# Editing an antibody against a ribbon-helix-helix protein

The target is a ribbon-helix-helix domain-containing protein from Planctomycetaceae.

Target sequence: MPQNTLNQYRDDNTREIDLADGSKRSVRMTPLLWEKLEFLQIVEGVTTAELATYALEEMTLQDVTFDRAFRGVVAHLANRWT

Starting antibody Fv, with heavy (HC) and light (LC) chains each numbered sequentially: VH: QVQLVQSGAEVKKPGSSVKVSCKASGGTSDIGLLSWVRQAPGQGLEWMGWILASFDATNYAQKFQGRVIITADESSNTAYMELNSLKSEDTAVYYCAKILIEKYTSTGNVTATGMEIWGQGTMVTVSS VL: DIVLTQTPLSLPVSLGDQASISCRSSQSLVNSNGDTQLHWYLQKPGQSPKLLIYKASDRYSGVPDRFSGSGSGTDFTLKISRVEAEDLGVYFCSQSVSTKQYTFGAGTKLELK

The predicted pose of the binder on its target:
Amino acid sequence: MPQNTLNQYRDDNTREIDLADGSKRSVRMTPLLWEKLEFLQIVEGVTTAELATYALEEMTLQDVTFDRAFRGVVAHLANRWT
Amino acid sequence: QVQLVQSGAEVKKPGSSVKVSCKASGGTSDIGLLSWVRQAPGQGLEWMGWILASFDATNYAQKFQGRVIITADESSNTAYMELNSLKSEDTAVYYCAKILIEKYTSTGNVTATGMEIWGQGTMVTVSS
Amino acid sequence: DIVLTQTPLSLPVSLGDQASISCRSSQSLVNSNGDTQLHWYLQKPGQSPKLLIYKASDRYSGVPDRFSGSGSGTDFTLKISRVEAEDLGVYFCSQSVSTKQYTFGAGTKLELK
Repeated sequence: MPQNTLNQYRDDNTREIDLADGSKRSVRMTPLLWEKLEFLQIVEGVTTAELATYALEEMTLQDVTFDRAFRGVVAHLANRWT
Repeated sequence: QVQLVQSGAEVKKPGSSVKVSCKASGGTSDIGLLSWVRQAPGQGLEWMGWILASFDATNYAQKFQGRVIITADESSNTAYMELNSLKSEDTAVYYCAKILIEKYTSTGNVTATGMEIWGQGTMVTVSS
Repeated sequence: DIVLTQTPLSLPVSLGDQASISCRSSQSLVNSNGDTQLHWYLQKPGQSPKLLIYKASDRYSGVPDRFSGSGSGTDFTLKISRVEAEDLGVYFCSQSVSTKQYTFGAGTKLELK
């Protein structure tokens, strides 16, 4: 899409992300967290698949949903740059 | 179309410092993700570091850690590379280059890829 | 560090020849989303490098279709189907798999016989 402001993302805040096994998963996050995900991919060179792997681990450790785990991973890693 | 225009050639003595500027102009004129690369005479390309201006985030190649400082002034769309404690082996052409960032709107994937736009280069000569 | 090894270091050609330049990486350049982060540049005499091919095979805007890139994993090739005078210069490969340590090959000089 040619727009840098993607209204469909701002409206529902849900996007599909790639997992390490080649599958996809829908994740809902705030616009701020999507921006933090963009930042991490640029400065750390991490991928959504790598972050999803951490999130799957976190689901088991804390008995939470994938969405909550993924949001936590993104926030935690981005906050280490502040 | 975005252009990167660098400051002019410099002659420096060993032990001194140099600060090279790189101004983005035309197009959007934002700095974006900007890299510094040098090339000693007759040699290949050597990456020094980058700045992601919008987040004020920097990363330096290990070889230059502690000697290089990369900064940006967003109000003037200008980035700077300062190299301290100059030695004769620092004689080189210094380039700034804007890294291409690809964004995939359907998946949230973002990838930094190749160096899309290069400045004209700044010759820095270090001699006594 | 990811080491990129280019061969040959010098490639003498006649105009109209096919040319083939190799870049070999010490580690896989495929990221975990499946993207290959190998790029090619041409530096003509007295000029800055210019991006030709990114992600192994994608031609950058304005690059003639006589340039093609191929390869996967660790072994990559840049081909020129019919060399023109404007193609002479030094070709560099580079990698962006590690955004903390960008690296370049040593270069391949494409020159007239």

All structures and effects on binding here are computed, not measured.

## Trial 1

Q: LC Asn33, in CDR-L1, rests against target Thr47. Which way does predicted binding move with LC N33Q?

A: Essentially nowhere, so the starting design remains the template, the best design so far. The longer glutamine only grazes Thr47 and the pose shifts, suggesting that this contact matters little.

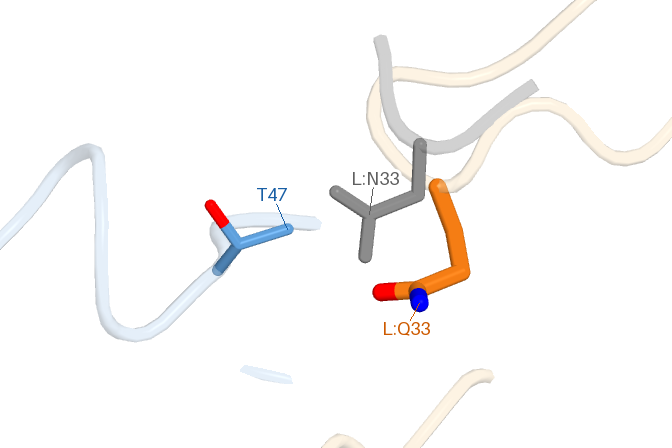
LC N33Q near target Thr47, with the old binder overlaid on the new pose, the old side chain gray, the new one orange and target residues blue. Dashes in these pictures mark polar contacts in a single prediction; only those that persist from model to model count as bonds in the text.

## Trial 2

Q: HC Ser106, in CDR-H3, brushes target Arg15 and Glu16. What does HC S106E do to predicted affinity?

A: It raises it, and the edit joins the template. HC Glu106 forms a backbone-to-backbone hydrogen bond with Glu16, on a target strand. No salt bridge appears, so the benefit may come from how the loop sits.

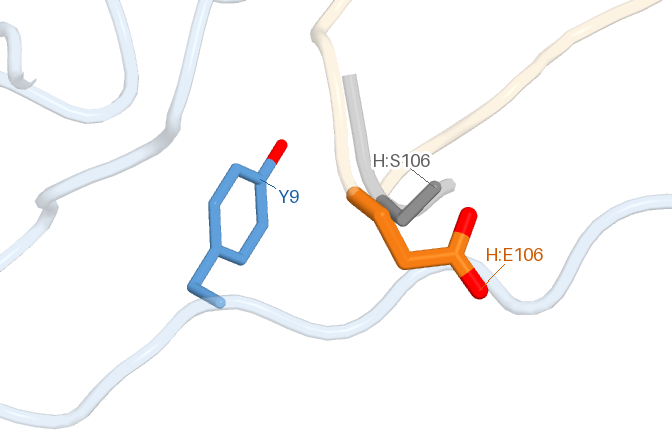
HC S106E, shown with target Tyr9.

## Trial 3

Q: LC Ser32, in CDR-L1, hydrogen-bonds to target Thr47 and touches Glu50. In which direction should LC S32K shift affinity?

A: Downward; affinity is predicted to drop. Lysine gains a salt bridge with Glu50, but CDR-H3 loses hydrogen bonds to target Glu16 and Asp18. The longer side chain may unsettle the wider interface.

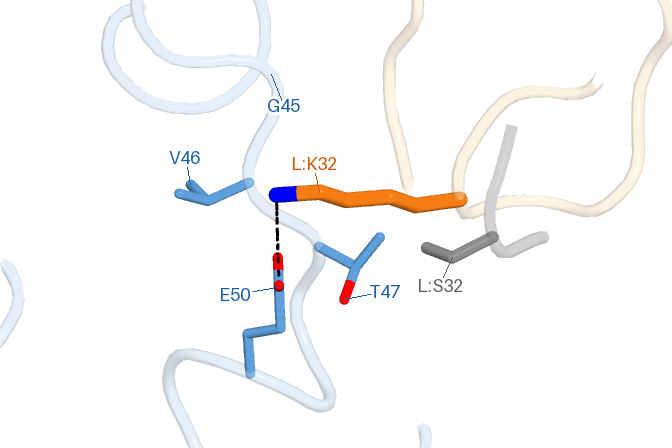
LC S32K near target Thr47 and Glu50, with the old binder overlaid on the new pose.

## Trial 4

Q: LC Ser61, in CDR-L2, has no lasting contact with the target. Does LC S61R disrupt association?

A: No, modelled association is about the same, and the template stands. Arginine finds no steady partner either, so its charge probably contributes little here.

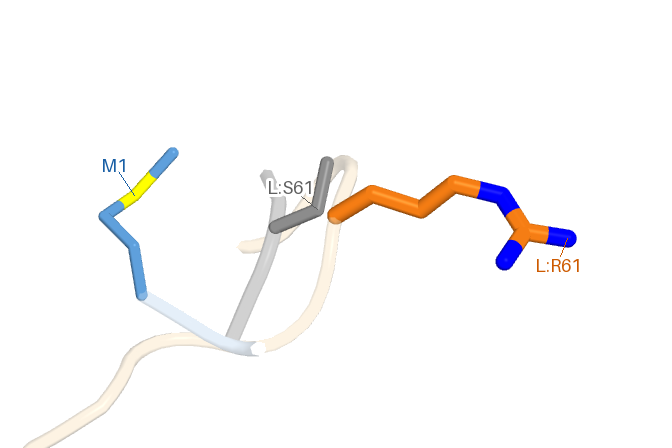
LC S61R, shown with target Met1.

## Trial 5

Q: The template still has LC Ser32 against target Thr47 and Glu50. What happens to binding in the LC S32H variant?

A: It is predicted to go down. Histidine hydrogen-bonds to Glu50, yet CDR-H3 again loses its bonds to target Glu16 and Asp18. Both larger residues cost contacts elsewhere, suggesting that this position suits a small one.

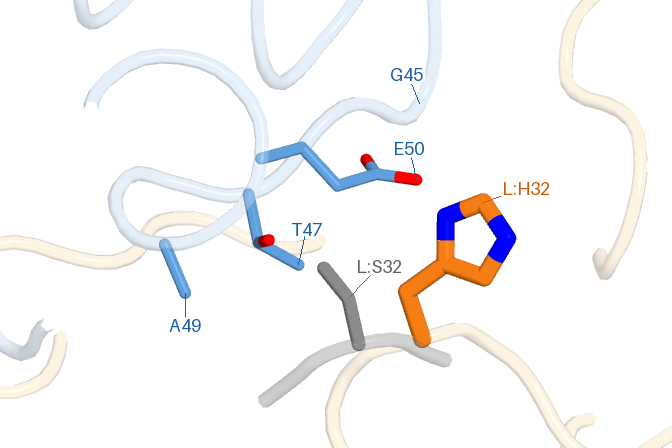
LC S32H near target Thr47 and Glu50.

## Trial 6

Q: HC Gly108, in CDR-H3, hydrogen-bonds through its backbone to target Gln41. Which way does predicted binding move with HC G108Q?

A: Upward, and the template takes this edit. Glutamine keeps that bond, adds one to target Arg15, and lies against Arg15, Ile17 and Trp34. Covering surface that glycine cannot reach probably outweighs the loss of HC Glu106's bond to target Glu16.

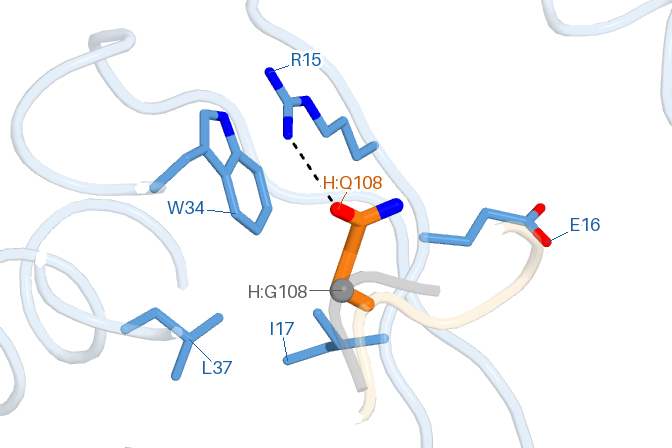
HC G108Q among target Arg15, Ile17 and Trp34.

## Trial 7

Q: HC Gln108 now spans target Arg15, Ile17 and Trp34. What does HC Q108D do to predicted affinity?

A: It lowers it. Aspartate forms a salt bridge with Arg15 but no longer touches Ile17. A short, charged side chain probably suits this partly nonpolar patch poorly.

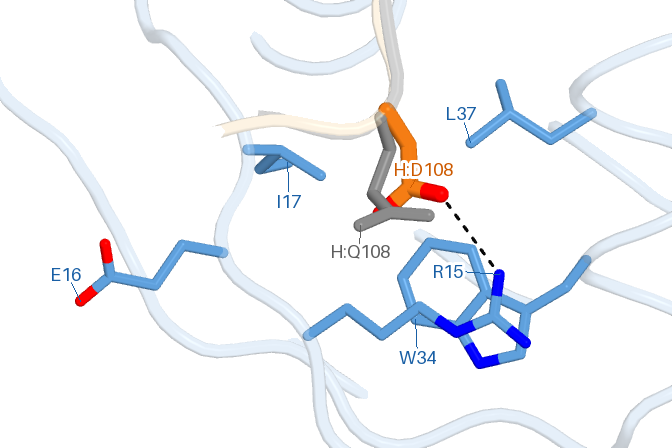
HC Q108D among target Arg15, Ile17 and Trp34.

## Trial 8

Q: LC Thr99, in CDR-L3, hydrogen-bonds to the backbone of target Val43 and Gly45. In which direction should LC T99L shift affinity?

A: Downward, by prediction. Leucine leans on target Ile42, which HC Leu33 stops touching. With no hydroxyl, it cannot bond to the backbone at the end of the target helix, the likely cause of the drop.

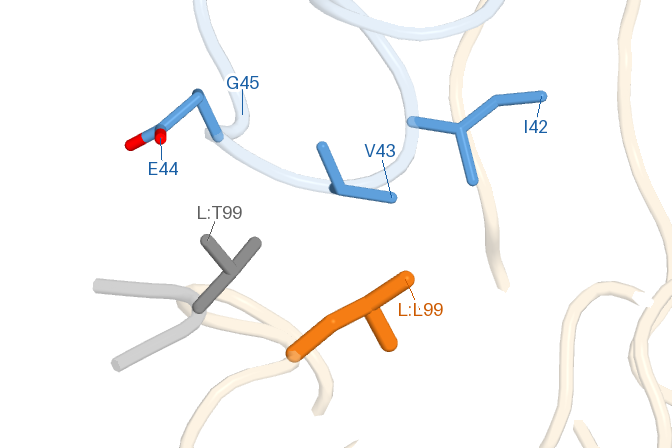
LC T99L beside target Ile42, Val43 and Gly45.

## Trial 9

Q: HC Leu33, in CDR-H1, sits against target Ile42. Does HC L33W disrupt association?

A: Yes, modelled association weakens. Tryptophan still touches Ile42, but HC Ile101 no longer does, and HC Phe55 leaves target Glu35. The large ring may disturb the fit of its neighbours.

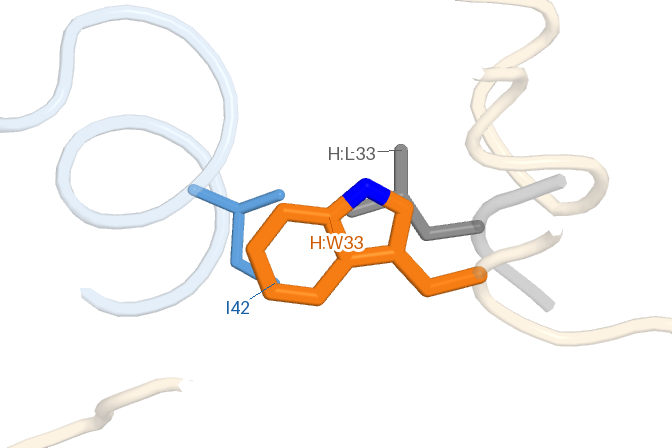
HC L33W beside target Ile42.

## Trial 10

Q: HC Leu33 remains against target Ile42 in the template. What happens to binding in the HC L33I variant?

A: It is expected to go down. Isoleucine keeps the contact, but HC Leu52 loses Ile42 and LC Ser32 loses its bond to target Thr47. Isoleucine matches leucine in size but branches closer to the backbone, so shape seems to matter here as well as bulk.

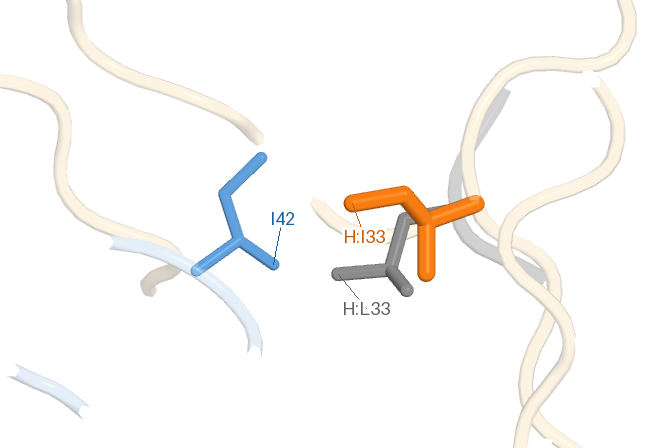
HC L33I beside target Ile42, with the old binder overlaid on the new pose.

## Trial 11

Q: LC Asn31, in CDR-L1, only skims target Thr47. Which way does predicted binding move with LC N31S?

A: It stays about flat, and the template is unchanged. Serine makes no lasting contact, but there was probably little to lose.

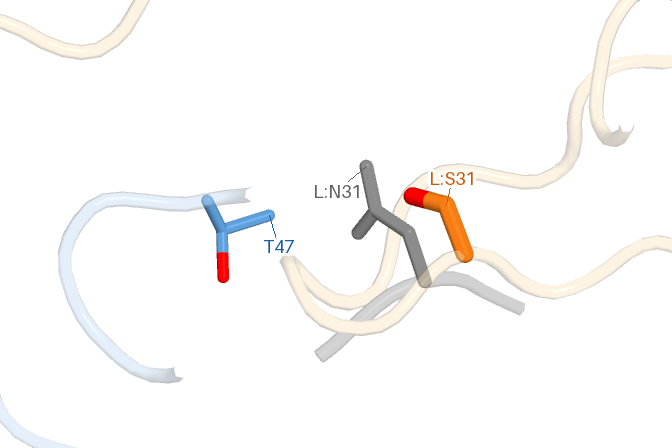
LC N31S near target Thr47.

## Trial 12

Q: HC Gln108 hydrogen-bonds to target Arg15 and also touches Ile17 and Trp34. What does HC Q108P do to predicted affinity?

A: It leaves it about unchanged, so glutamine stays. Proline gives up the hydrogen bond to Arg15, but touches all three residues, adds target Leu37 and keeps the backbone bond to Gln41. Glutamine and proline both reach Ile17, unlike glycine and aspartate, suggesting that covering this patch counts for more than pairing with Arg15.

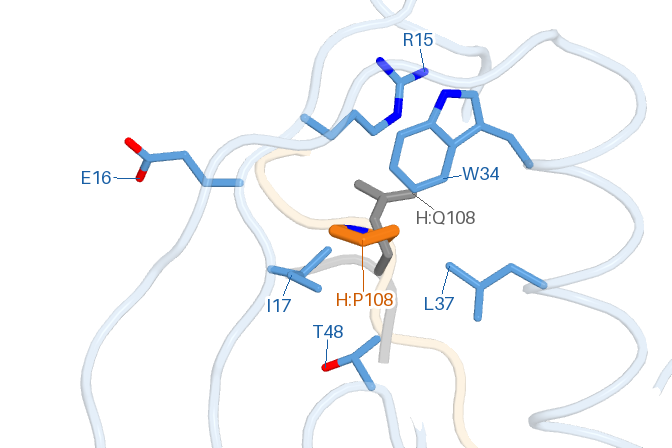
HC Q108P among target Arg15, Ile17, Trp34 and Leu37.

## Trial 13

Q: HC Thr107, in CDR-H3, lies against target Asp18 and Lys24. In which direction should HC T107W shift affinity?

A: Downward; predicted affinity falls. Tryptophan touches the same residues, so the contacts do not explain the result. A bulky ring may be a poor match for this charged strand surface.

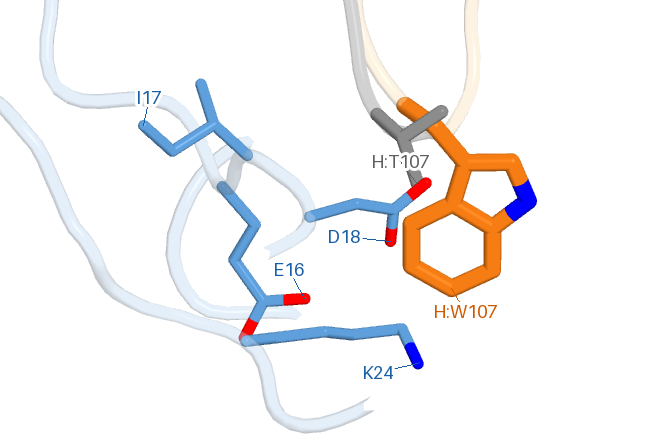
HC T107W beside target Asp18 and Lys24.

## Trial 14

Q: HC Asn109, in CDR-H3, hydrogen-bonds to target Asp18 and Thr48. Does HC N109L disrupt association?

A: No, modelled association hardly changes, and the template keeps asparagine. Leucine loses both bonds and settles against target Thr47. That packing may compensate, or the bonds may be worth little more than bonds to water.

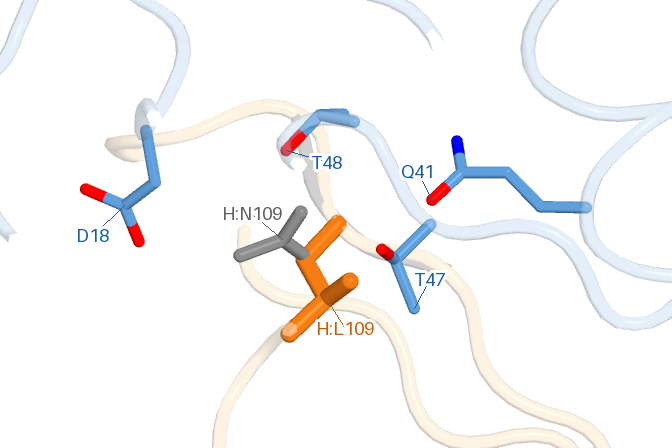
HC N109L near target Asp18, Thr47 and Thr48.

## Trial 15

Q: HC Leu52, in CDR-H2, touches target Phe39 and Ile42. What happens to binding in the HC L52Y variant?

A: It is predicted to go up, and the edit is kept. Tyrosine holds both contacts and adds target Val43, while HC Trp50 gains target Trp81 and HC Phe55 gains Lys36. The broad ring probably covers this nonpolar helix face more fully.

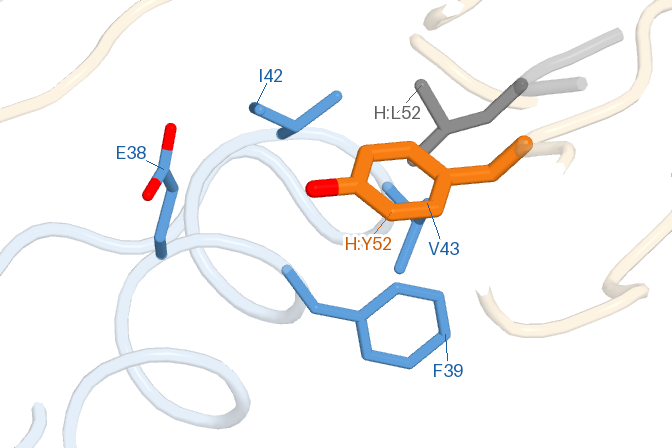
HC L52Y against target Phe39, Ile42 and Val43.

## What this target wants

The best design is HC S106E+G108Q+L52Y. It has a confidently modelled interface and is predicted to bind far better than the start.

Final sequence: VH: QVQLVQSGAEVKKPGSSVKVSCKASGGTSDIGLLSWVRQAPGQGLEWMGWIYASFDATNYAQKFQGRVIITADESSNTAYMELNSLKSEDTAVYYCAKILIEKYTETQNVTATGMEIWGQGTMVTVSS VL: DIVLTQTPLSLPVSLGDQASISCRSSQSLVNSNGDTQLHWYLQKPGQSPKLLIYKASDRYSGVPDRFSGSGSGTDFTLKISRVEAEDLGVYFCSQSVSTKQYTFGAGTKLELK

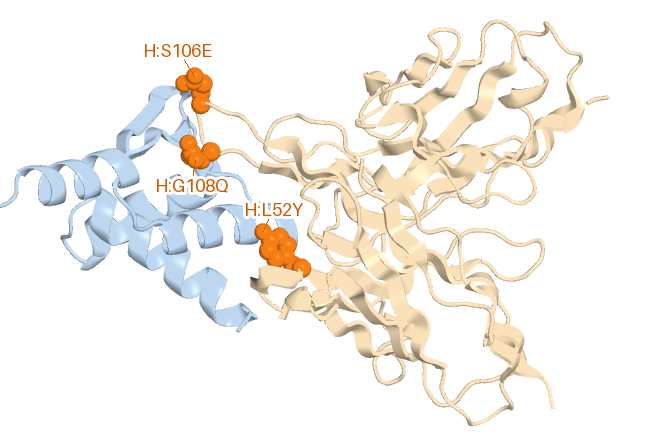
The final complex, with the target pale blue, the binder pale orange and the changed side chains as orange spheres.

The predictions favor close nonpolar packing on the target helix bearing Phe39, Ile42 and Val43. HC Trp50, Tyr52, Phe55, Ile101 and Val110 supply it, along with HC Leu33. An aromatic ring helps at HC 52, whereas HC 33 prefers leucine to either tryptophan or isoleucine.

At the patch formed by target Arg15, Ile17 and Trp34, they favor an uncharged HC 108 that reaches all three, such as glutamine or proline. Glutamate is preferred to serine at HC 106, though it has no steady contact in the final model.

Around the edge, they favor a small LC Ser32 and a hydroxyl at LC Thr99 to bond with the target backbone. HC Lys103 and LC Lys100 form salt bridges with target Glu38 and Glu44, but their value is untested. LC 31, 33 and 61 and HC 109 tolerate the edits tried.

The predictions argue against added bulk at LC 32, HC 33 and HC 107, and against trading a good fit for a new salt bridge.